# Editing an antibody against D-alanyl carrier protein

The target was D-alanyl carrier protein: MKEKVLEIFIEVTGNDEISEDLDLNLFDAGLLDSLAIIEVLLQLEEKLGIKLQPTDLEREDMSTVNKLTAFLENRK

The starting antibody Fv was: VH: EVQLVQSGAEVKKPGSSVKVSCKASGYSFSLNPFSWVRQAPGQGLEWMGEILQYLGLLYYAQKFQGRVTITADESTSTAYMELSSLRSEDTAVYYCARLRLVTRAAQYWGQGTLVTVSS VL: NFMLTQPHSVSESPGKTVTISCTRSSGSIGSNDVQWYQQRPGSAPTTVIYRNSKRPSGVPDRFSGSIDSSSNSASLTISGLKTEDEADYYCQSYDSSVNVIVFGGGTKLTVL

This is the structural model for those sequences.
């Protein structure tokens, strides 16, 4: 799960340095905005079959690689 | 897998309108943007506009402002492009395409719809 | 918004290398990502380069992309040319200030 989440964030942001700190807050770093959020959700569906609407999570749930991974692994 | 399936070829008279449909399948319709790109015979690609229904975003290329209307119908998972006041110069293949939201790279293309405007 | 200018045509022999240029008229080439598309007759375009230099899965590594700030241009380079590379090639970028997609005029590649 974590490796795939990391791959999606790198693809969406174009920033390979995310792999160096999986707790980097991607909103604070300026790497995620409202369009990037939607693209992450679309790639979660495309690559992992996980269907999410923006209302299914808060920005904090996806602010880091580790937080989004935990959110996805705990979702029932 | 996302698929974009467009309506069939049309022959139109100058001064009329055409409405091309693009039915999307495979995932959530309203989160996806839909762009329209045309290509006249022997000519290059020309972006016409884009809709992203979820954010209420609608963009038109300046050249087509006032003549093009892009819409989407979530209940049928279909995007539409309507071009009015047709002229012979509007003869082209019209593509719908899904562009990535950040990179703006075209990821999926419809098969294209030939619109012929003949006097 | 800006324009992207490509040569109308280029040609080269099989096995050789060709470079197709894409020059941006205003603002920096590095401000927005550049994509490259291949289009064979009668088909929709397909992406061969995105984000300036990345290849989608399935695109041979003989296709490469770069940008050059000094000439304000992007380049598509195809090495080891094959006859199947004969196609039209388009660069594309976007003007994020007004959310407009810009295509270059296209380049016809002939492989002699």
């Amino acid at each position: 799960m974590k490796e795939k989440v990391l791959e999606i964030f790198i693809e969406v942001t174009g920033n390979d340095e995310i792999s160096e700190d999986l707790d980097l807050n991607l909103f604070d770093a300026g790497l995620l905005d409202s369009l990037a959020i939607i693209e992450v959700l679309l790639q979660l569906e495309e690559k992992l079959g996980i269907k999410l609407q923006p209302t299914d999570l808060e920005r904090e749930d996806m602010s880091t690689v580790n937080k989004l991974t935990a959110f996805l692994e705990n979702r029932k | 897998e996302v698929q974009l399936v467009q309506s069939g070829a049309e022959v139109k008279k100058p001064g009329s309108s055409v409405k091309v449909s693009c039915k999307a399948s495979g995932y959530s319709f309203s989160l996806n943007p839909f762009s329209w790109v045309r290509q006249a015979p022997g000519q290059g690609l020309e972006w016409m506009g884009e809709i992203l229904q979820y954010l209420g975003l609608l963009y038109y290329a300046q050249k087509f402002q006032g003549r093009v209307t892009i819409t989407a119908d979530e209940s049928t998972s279909t995007a539409y492009m309507e071009l009015s006041s047709l002229r012979s110069e509007d003869t082209a293949v019209y593509y719908c395409a899904r562009l990535r939201l950040v990179t703006r790279a075209a990821q999926y293309w419809g098969q294209g719809t030939l619109v012929t405007v003949s006097s | 918004n800006f324009m992207l200018t490509q040569p109308h045509s280029v040609s080269e022999s099989p096995g050789k290398t060709v470079t197709i240029s894409c020059t941006r008229s205003s603002g920096s080439i590095g401000s927005n990502d550049v994509q490259w598309y291949q289009q064979r007759p009668g088909s929709a375009p397909t992406t061969v380069i995105y984000r300036n230099s990345k290849r989608p899965s399935g695109v041979p590594d003989r296709f490469s992309g770069s940008i050059d700030s000094s000439s304000n241009s992007a380049s598509l380079t195809i090495s080891g040319l094959k006859t199947e590379d004969e196609a039209d090639y388009y660069c594309q970028s976007y003007d994020s200030s007004v959310n407009v997609i810009v295509f270059g005029g296209g380049t016809k590649l002939t492989v002699l």

All structures and binding outcomes here were computed, and none was checked by experiment.

## The first CDR loops

Following L:D33P, the antibody was predicted to bind about as strongly as before. (H: and L: mark its heavy and light chains, each numbered sequentially; target residues have no prefix.) Neither aspartate nor proline at this CDR-L1 position kept up a contact with the target, and the starting sequence remained the working design.

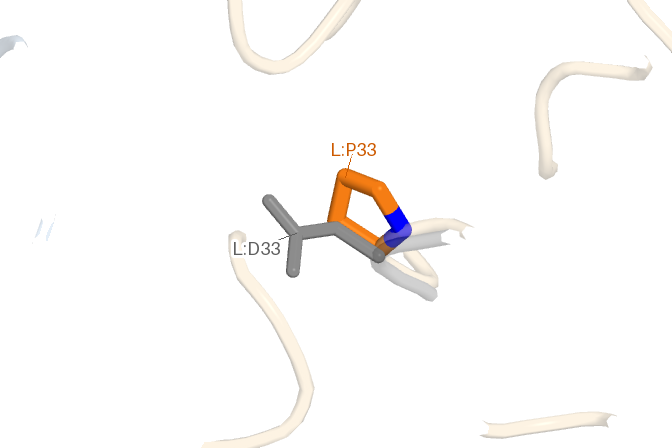
L:D33P is shown with the old side chain gray and the new one orange; target residues, blue in other close-ups, are too distant to appear. Only one of the repeated predictions is pictured each time, with dashes for its possible hydrogen bonds; the description keeps to bonds found in a majority of the models.

With H:N32H and L:S53N, predicted binding moved downward. The histidine in CDR-H1 lay against L42 as the asparagine had, while L:53 in CDR-L2 engaged nothing in either form. Elsewhere, H:R98 lost its salt bridge to E39 and H:R100 its packing against E39 and Q43, suggesting an indirect cost.

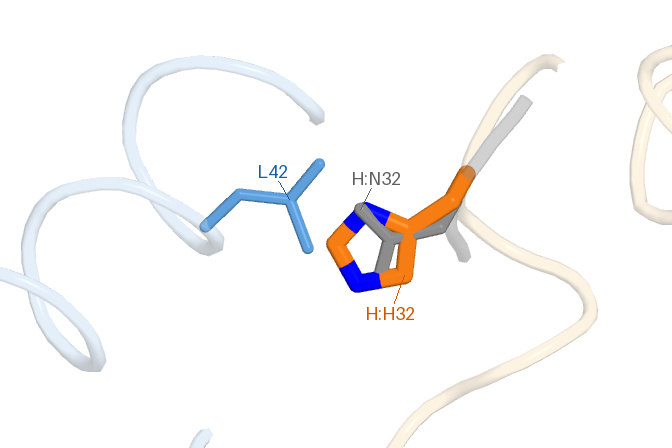
H:N32H is shown beside target L42.

## CDR-H3 and the acidic helix

Owing to H:L31H, H:R100K, H:V102R and L:Y50N, the modelled complex weakened sharply. Originally, H:L31 had rested on L42 and P54, H:R100 had paired with E39 and E46, H:V102 had met A36, and L:Y50 had hydrogen-bonded to E11. The mutant could not be placed reliably on the target, so its contacts offered no explanation.

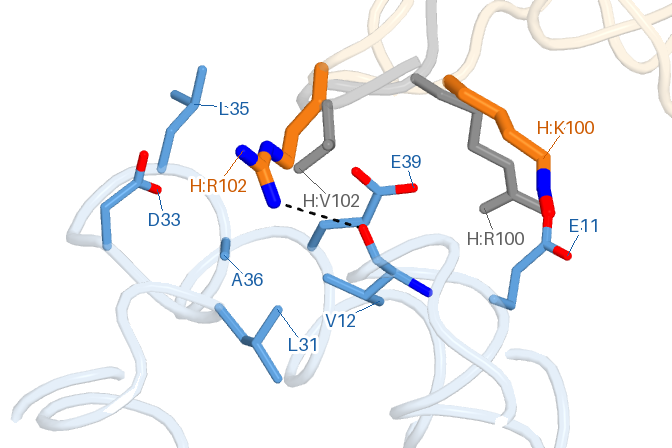
H:V102R and H:R100K appear with target residues including E11, V12, L35, A36 and E39.

When H:L55I and H:R100K entered the working design, predicted binding declined. In CDR-H2, leucine had packed against I38, whereas isoleucine only grazed L35 and I38, and neighboring H:Y54 lost I38. The lysine paired with E11, abandoning arginine's contacts with E39, Q43 and E46. Both edits conserved the chemistry, yet the contacts shifted.

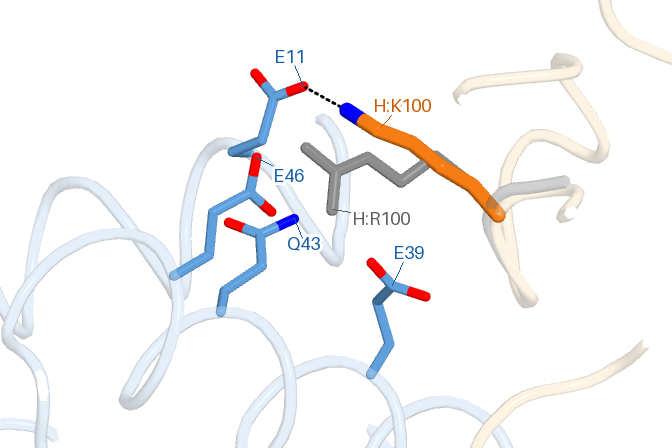
H:R100K is drawn with target E11, E39, Q43 and E46.

The mutant carrying H:Y27H and H:V102F was predicted to be far weaker than the working design. H:Y27 had only brushed E45, and H:V102 had sat against A36. No dependable bound structure emerged. A phenyl ring may have been too large for the valine's place, although the edits were not separated.

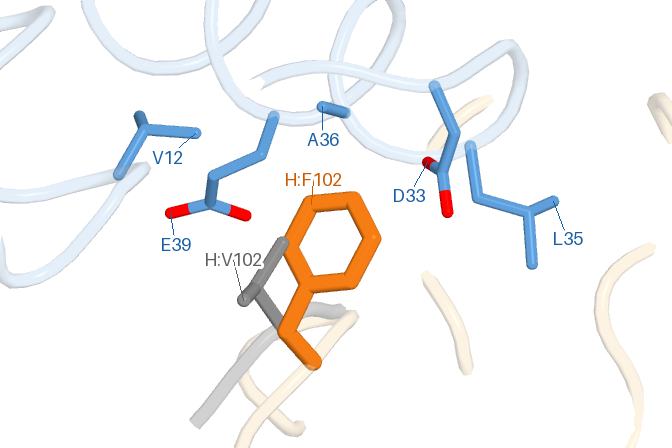
H:V102F appears with target V12, D33, L35, A36 and E39.

Introduced together, H:R100D and L:R51Y severely compromised computed affinity and left the binding geometry uncertain. Aspartate put a negative charge where arginine had paired with E39 and E46, plausibly causing repulsion. Tyrosine replaced a CDR-L2 arginine that had hydrogen-bonded to the backbone of E11 and V12 and leaned on G14.

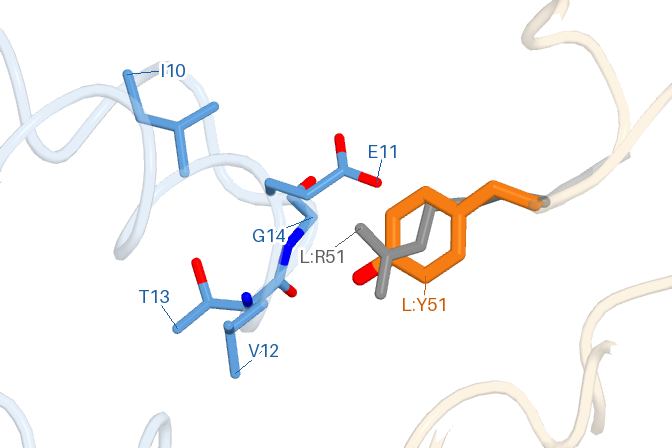
L:R51Y, laid onto the earlier design's pose, is shown with target I10 through G14.

Following H:R100L and H:L101P, the antibody was predicted to bind more strongly. Leucine gave up arginine's salt bridges but still packed against E39. Proline, which has no backbone NH, lost the hydrogen bond to E39 while keeping the packing on L35, I38 and E39 and adding L42. Nearby, H:R98 switched its salt bridge from E39 to E46, and H:V102 reached L35.

Proline may have steadied the loop, while leucine could suit the nonpolar stem of a glutamate. Neither was tested alone, and both joined the working design.

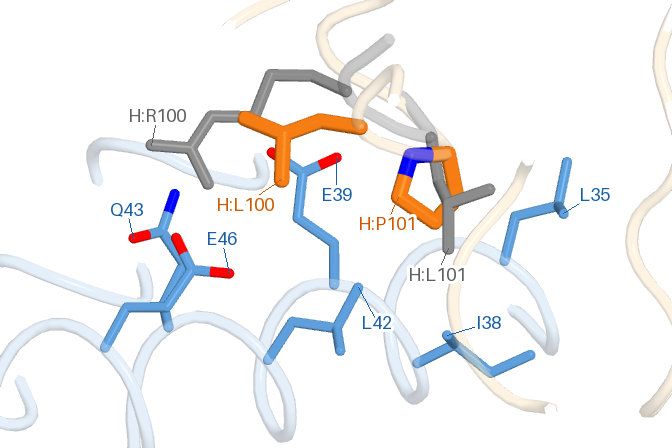
H:L101P and H:R100L are shown with target L35, I38, E39, L42, Q43 and E46.

## CDR-H1 and CDR-L2 on the flanks

With H:N32Q, H:P33L, L:V100A and L:I101V, predicted binding moved upward, and all four were carried forward. H:32 only skimmed L42 before and after, and the other three had no lasting target contact.

The changes showed up elsewhere. H:S28 took over from H:Y27 in making a backbone hydrogen bond to E45, H:Y27 traded K51 and L52 for E46, and L:R51 regained a contact with G14 lost in the previous mutant. The benefit may therefore have come from loop positioning.

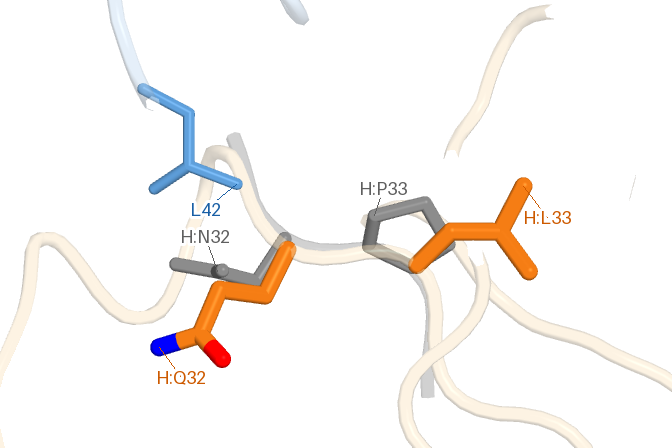
H:N32Q and H:P33L appear with target L42.

With H:Y27N, the modelled complex stayed about as strong, and the edit was not kept. Tyrosine had packed against E45 and E46; asparagine hydrogen-bonded to E45 and touched K51, while H:S28 lost its backbone bond to E45. The gains and losses apparently balanced.

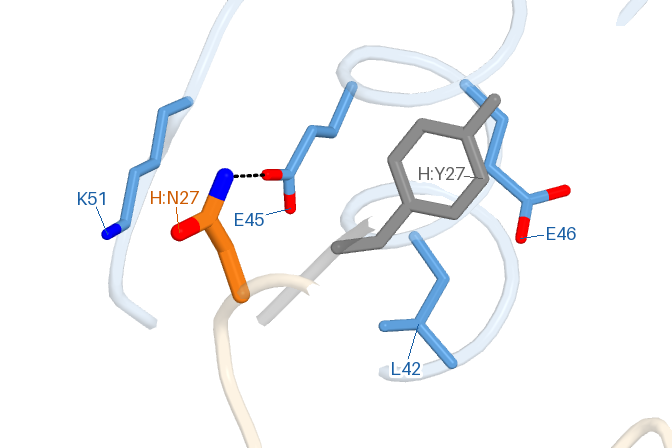
H:Y27N is drawn with target L42, E45, E46 and K51.

When L:R51Y was introduced alone, predicted binding declined. Tyrosine lay against E11 and hydrogen-bonded to E39, but arginine's bonds to the E11 and V12 backbone and its contact with G14 disappeared. H:S28 also let go of E45. Arginine probably suited this spot because the end of a helix exposes carbonyl oxygens that welcome a positively charged hydrogen-bond donor.

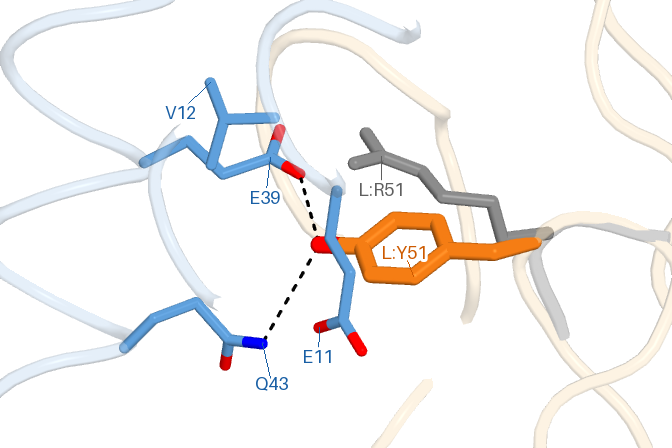
L:R51Y is shown with target E11, V12, E39 and Q43, with the old binder laid onto the new pose.

The combination of H:L31I, H:Q32L, H:L100Y and L:R51Q was computed to be far weaker than the working design. Some packing actually grew: H:I31 added L42 to I38 and P54, and H:Y100 added L42 and Q43 to E39, while H:32 stayed marginal. However, L:Q51 kept only the bond to the E11 backbone, and H:S28 lost E45. Those polar losses may have outweighed the packing, though no single edit could be blamed.

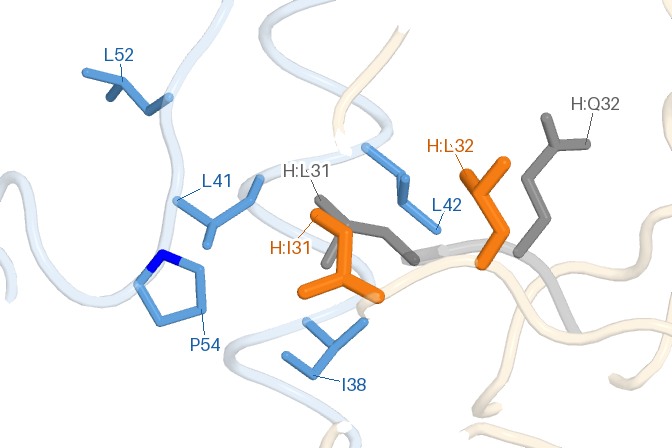
H:L31I and H:Q32L appear with target I38, L41, L42, L52 and P54.

## Around the L35, I38 and L42 patch

On its own, H:V102L greatly compromised predicted affinity. Valine had nestled against L35, A36 and E39. Leucine kept L35, A36 and the backbone hydrogen bond to E39, but exchanged the E39 packing for V12. Together with the earlier mutants carrying arginine or phenylalanine here, this suggested a tight space suited to a small, branched side chain.

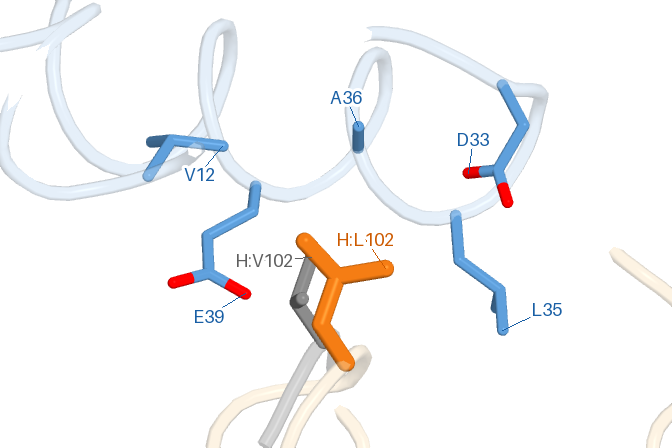
H:V102L is drawn with target V12, D33, L35, A36 and E39.

Following H:L52E and L:A100S, the antibody was expected to bind much more weakly. H:L52 in CDR-H2 had lightly touched L35 and I38; glutamate grazed only L35, and H:L55 lost I38. L:100 in CDR-L3 remained out of contact. A charge beside this nonpolar patch was a likely cost, since charged groups resist losing their water.

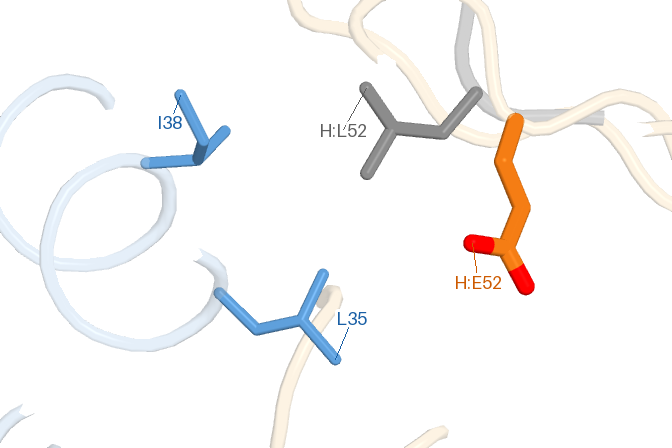
H:L52E is shown beside target L35 and I38.

With H:Q32N and H:L100G, computed binding went down. H:32 made only glancing contact with L42 either way, but glycine lost most of leucine's packing against E39. The H:S28 backbone bond to E45 and the L:R51 contact with G14 went too. Removing the side chain may have left a gap or loosened CDR-H3.

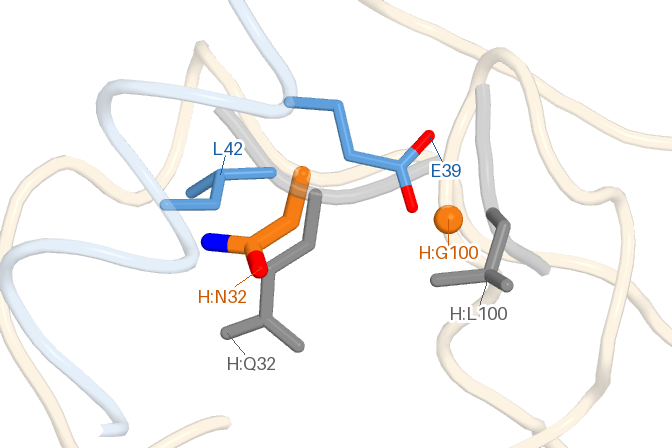
H:L100G and H:Q32N appear with target E39 and L42.

## The polar rim at E11, E45 and E46

Owing to H:Y27H and L:R51A, the modelled complex weakened. Histidine replaced tyrosine's packing on E45 and E46 with a hydrogen bond to E45, much as the tolerated asparagine had. Alanine lost all of arginine's contacts with E11, V12 and G14, making it the likelier cause.

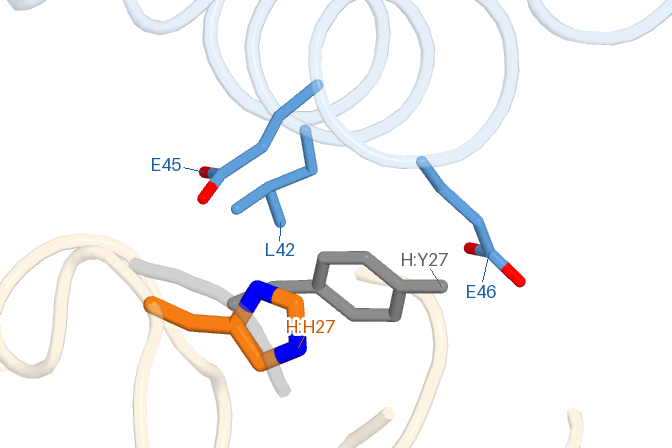
H:Y27H is drawn with target L42, E45 and E46.

When L:Y50N entered the working design, predicted binding held about steady. This framework tyrosine had hydrogen-bonded to E11, and the shorter asparagine made no stable contact. The bond seemed dispensable, perhaps because water could replace it. Tyrosine was retained.

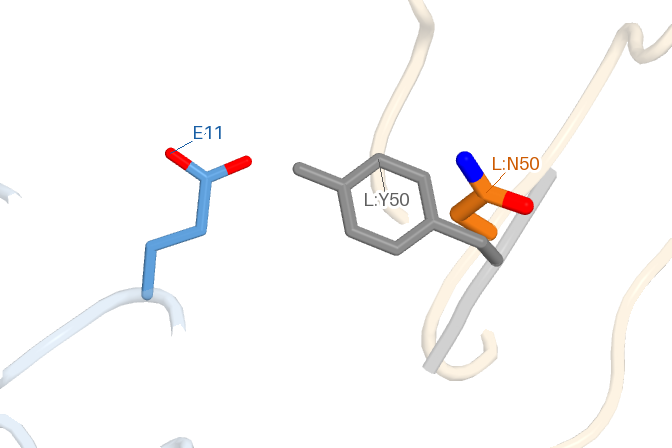
L:Y50N is shown with target E11.

The H:R98K mutant was roughly equivalent to the working design in predicted binding, and was not adopted. Lysine, at the base of CDR-H3, lost arginine's salt bridge to E46. H:Y27 also left E46, and H:S28 lost its backbone bond to E45, so none of these contacts appeared essential.

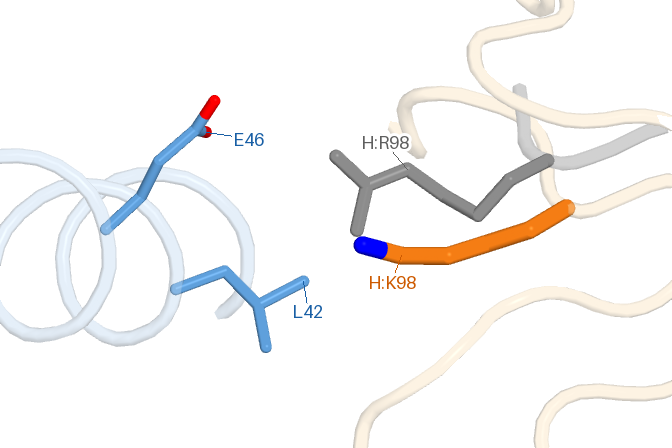
H:R98K appears with target L42 and E46.

Introduced into CDR-H3, H:Q107D improved predicted affinity and was kept. Glutamine had hydrogen-bonded to E46 in the starting design but by now scarcely reached it, and aspartate made no persistent target contact. The contacts did not explain this gain.

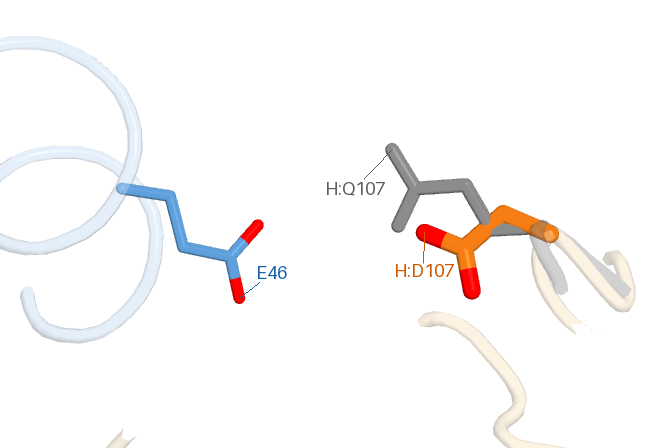
H:Q107D is drawn with target E46.

## The whole interface

The best design carried H:N32Q, H:P33L, H:R100L, H:L101P, H:Q107D, L:V100A and L:I101V. It had a confidently modelled interface and was predicted to bind far better than the start.

Its sequence was: VH: EVQLVQSGAEVKKPGSSVKVSCKASGYSFSLQLFSWVRQAPGQGLEWMGEILQYLGLLYYAQKFQGRVTITADESTSTAYMELSSLRSEDTAVYYCARLLPVTRAADYWGQGTLVTVSS VL: NFMLTQPHSVSESPGKTVTISCTRSSGSIGSNDVQWYQQRPGSAPTTVIYRNSKRPSGVPDRFSGSIDSSSNSASLTISGLKTEDEADYYCQSYDSSVNAVVFGGGTKLTVL

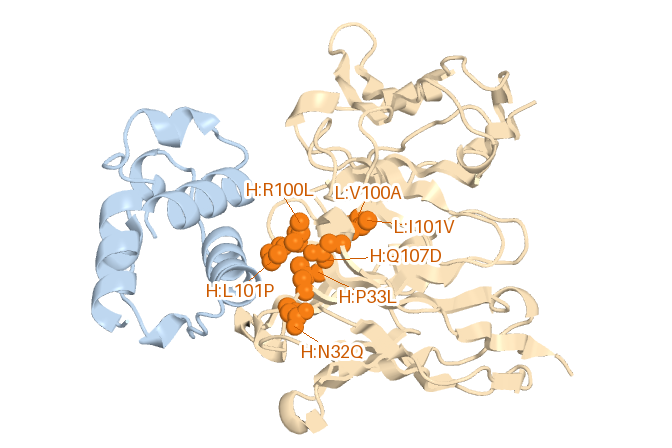
The final complex is shown with the target pale blue, the binder pale orange and the side chains that differ from the start as orange spheres.

Although the target surface was acidic, the predictions favored a nonpolar CDR-H3 tip over L35, A36 and E39: leucine at H:100 paired with proline at H:101, and a compact valine at H:102. H:L31, H:Q32, H:Y54 and H:L55 extended the packing across I38, L42 and P54. The clearest polar preference was arginine at L:51, facing the backbone of E11 and V12. The rim was more forgiving, with H:27 and L:50 accepting asparagine and H:98 lysine. Positions with little direct contact also mattered, most clearly H:107, where aspartate was favored.

The predictions argued against enlarging H:V102 or replacing L:R51. Less certainly, because those edits came in combinations, they also disfavored a negative charge at H:52 and lysine, aspartate, tyrosine or glycine at H:100.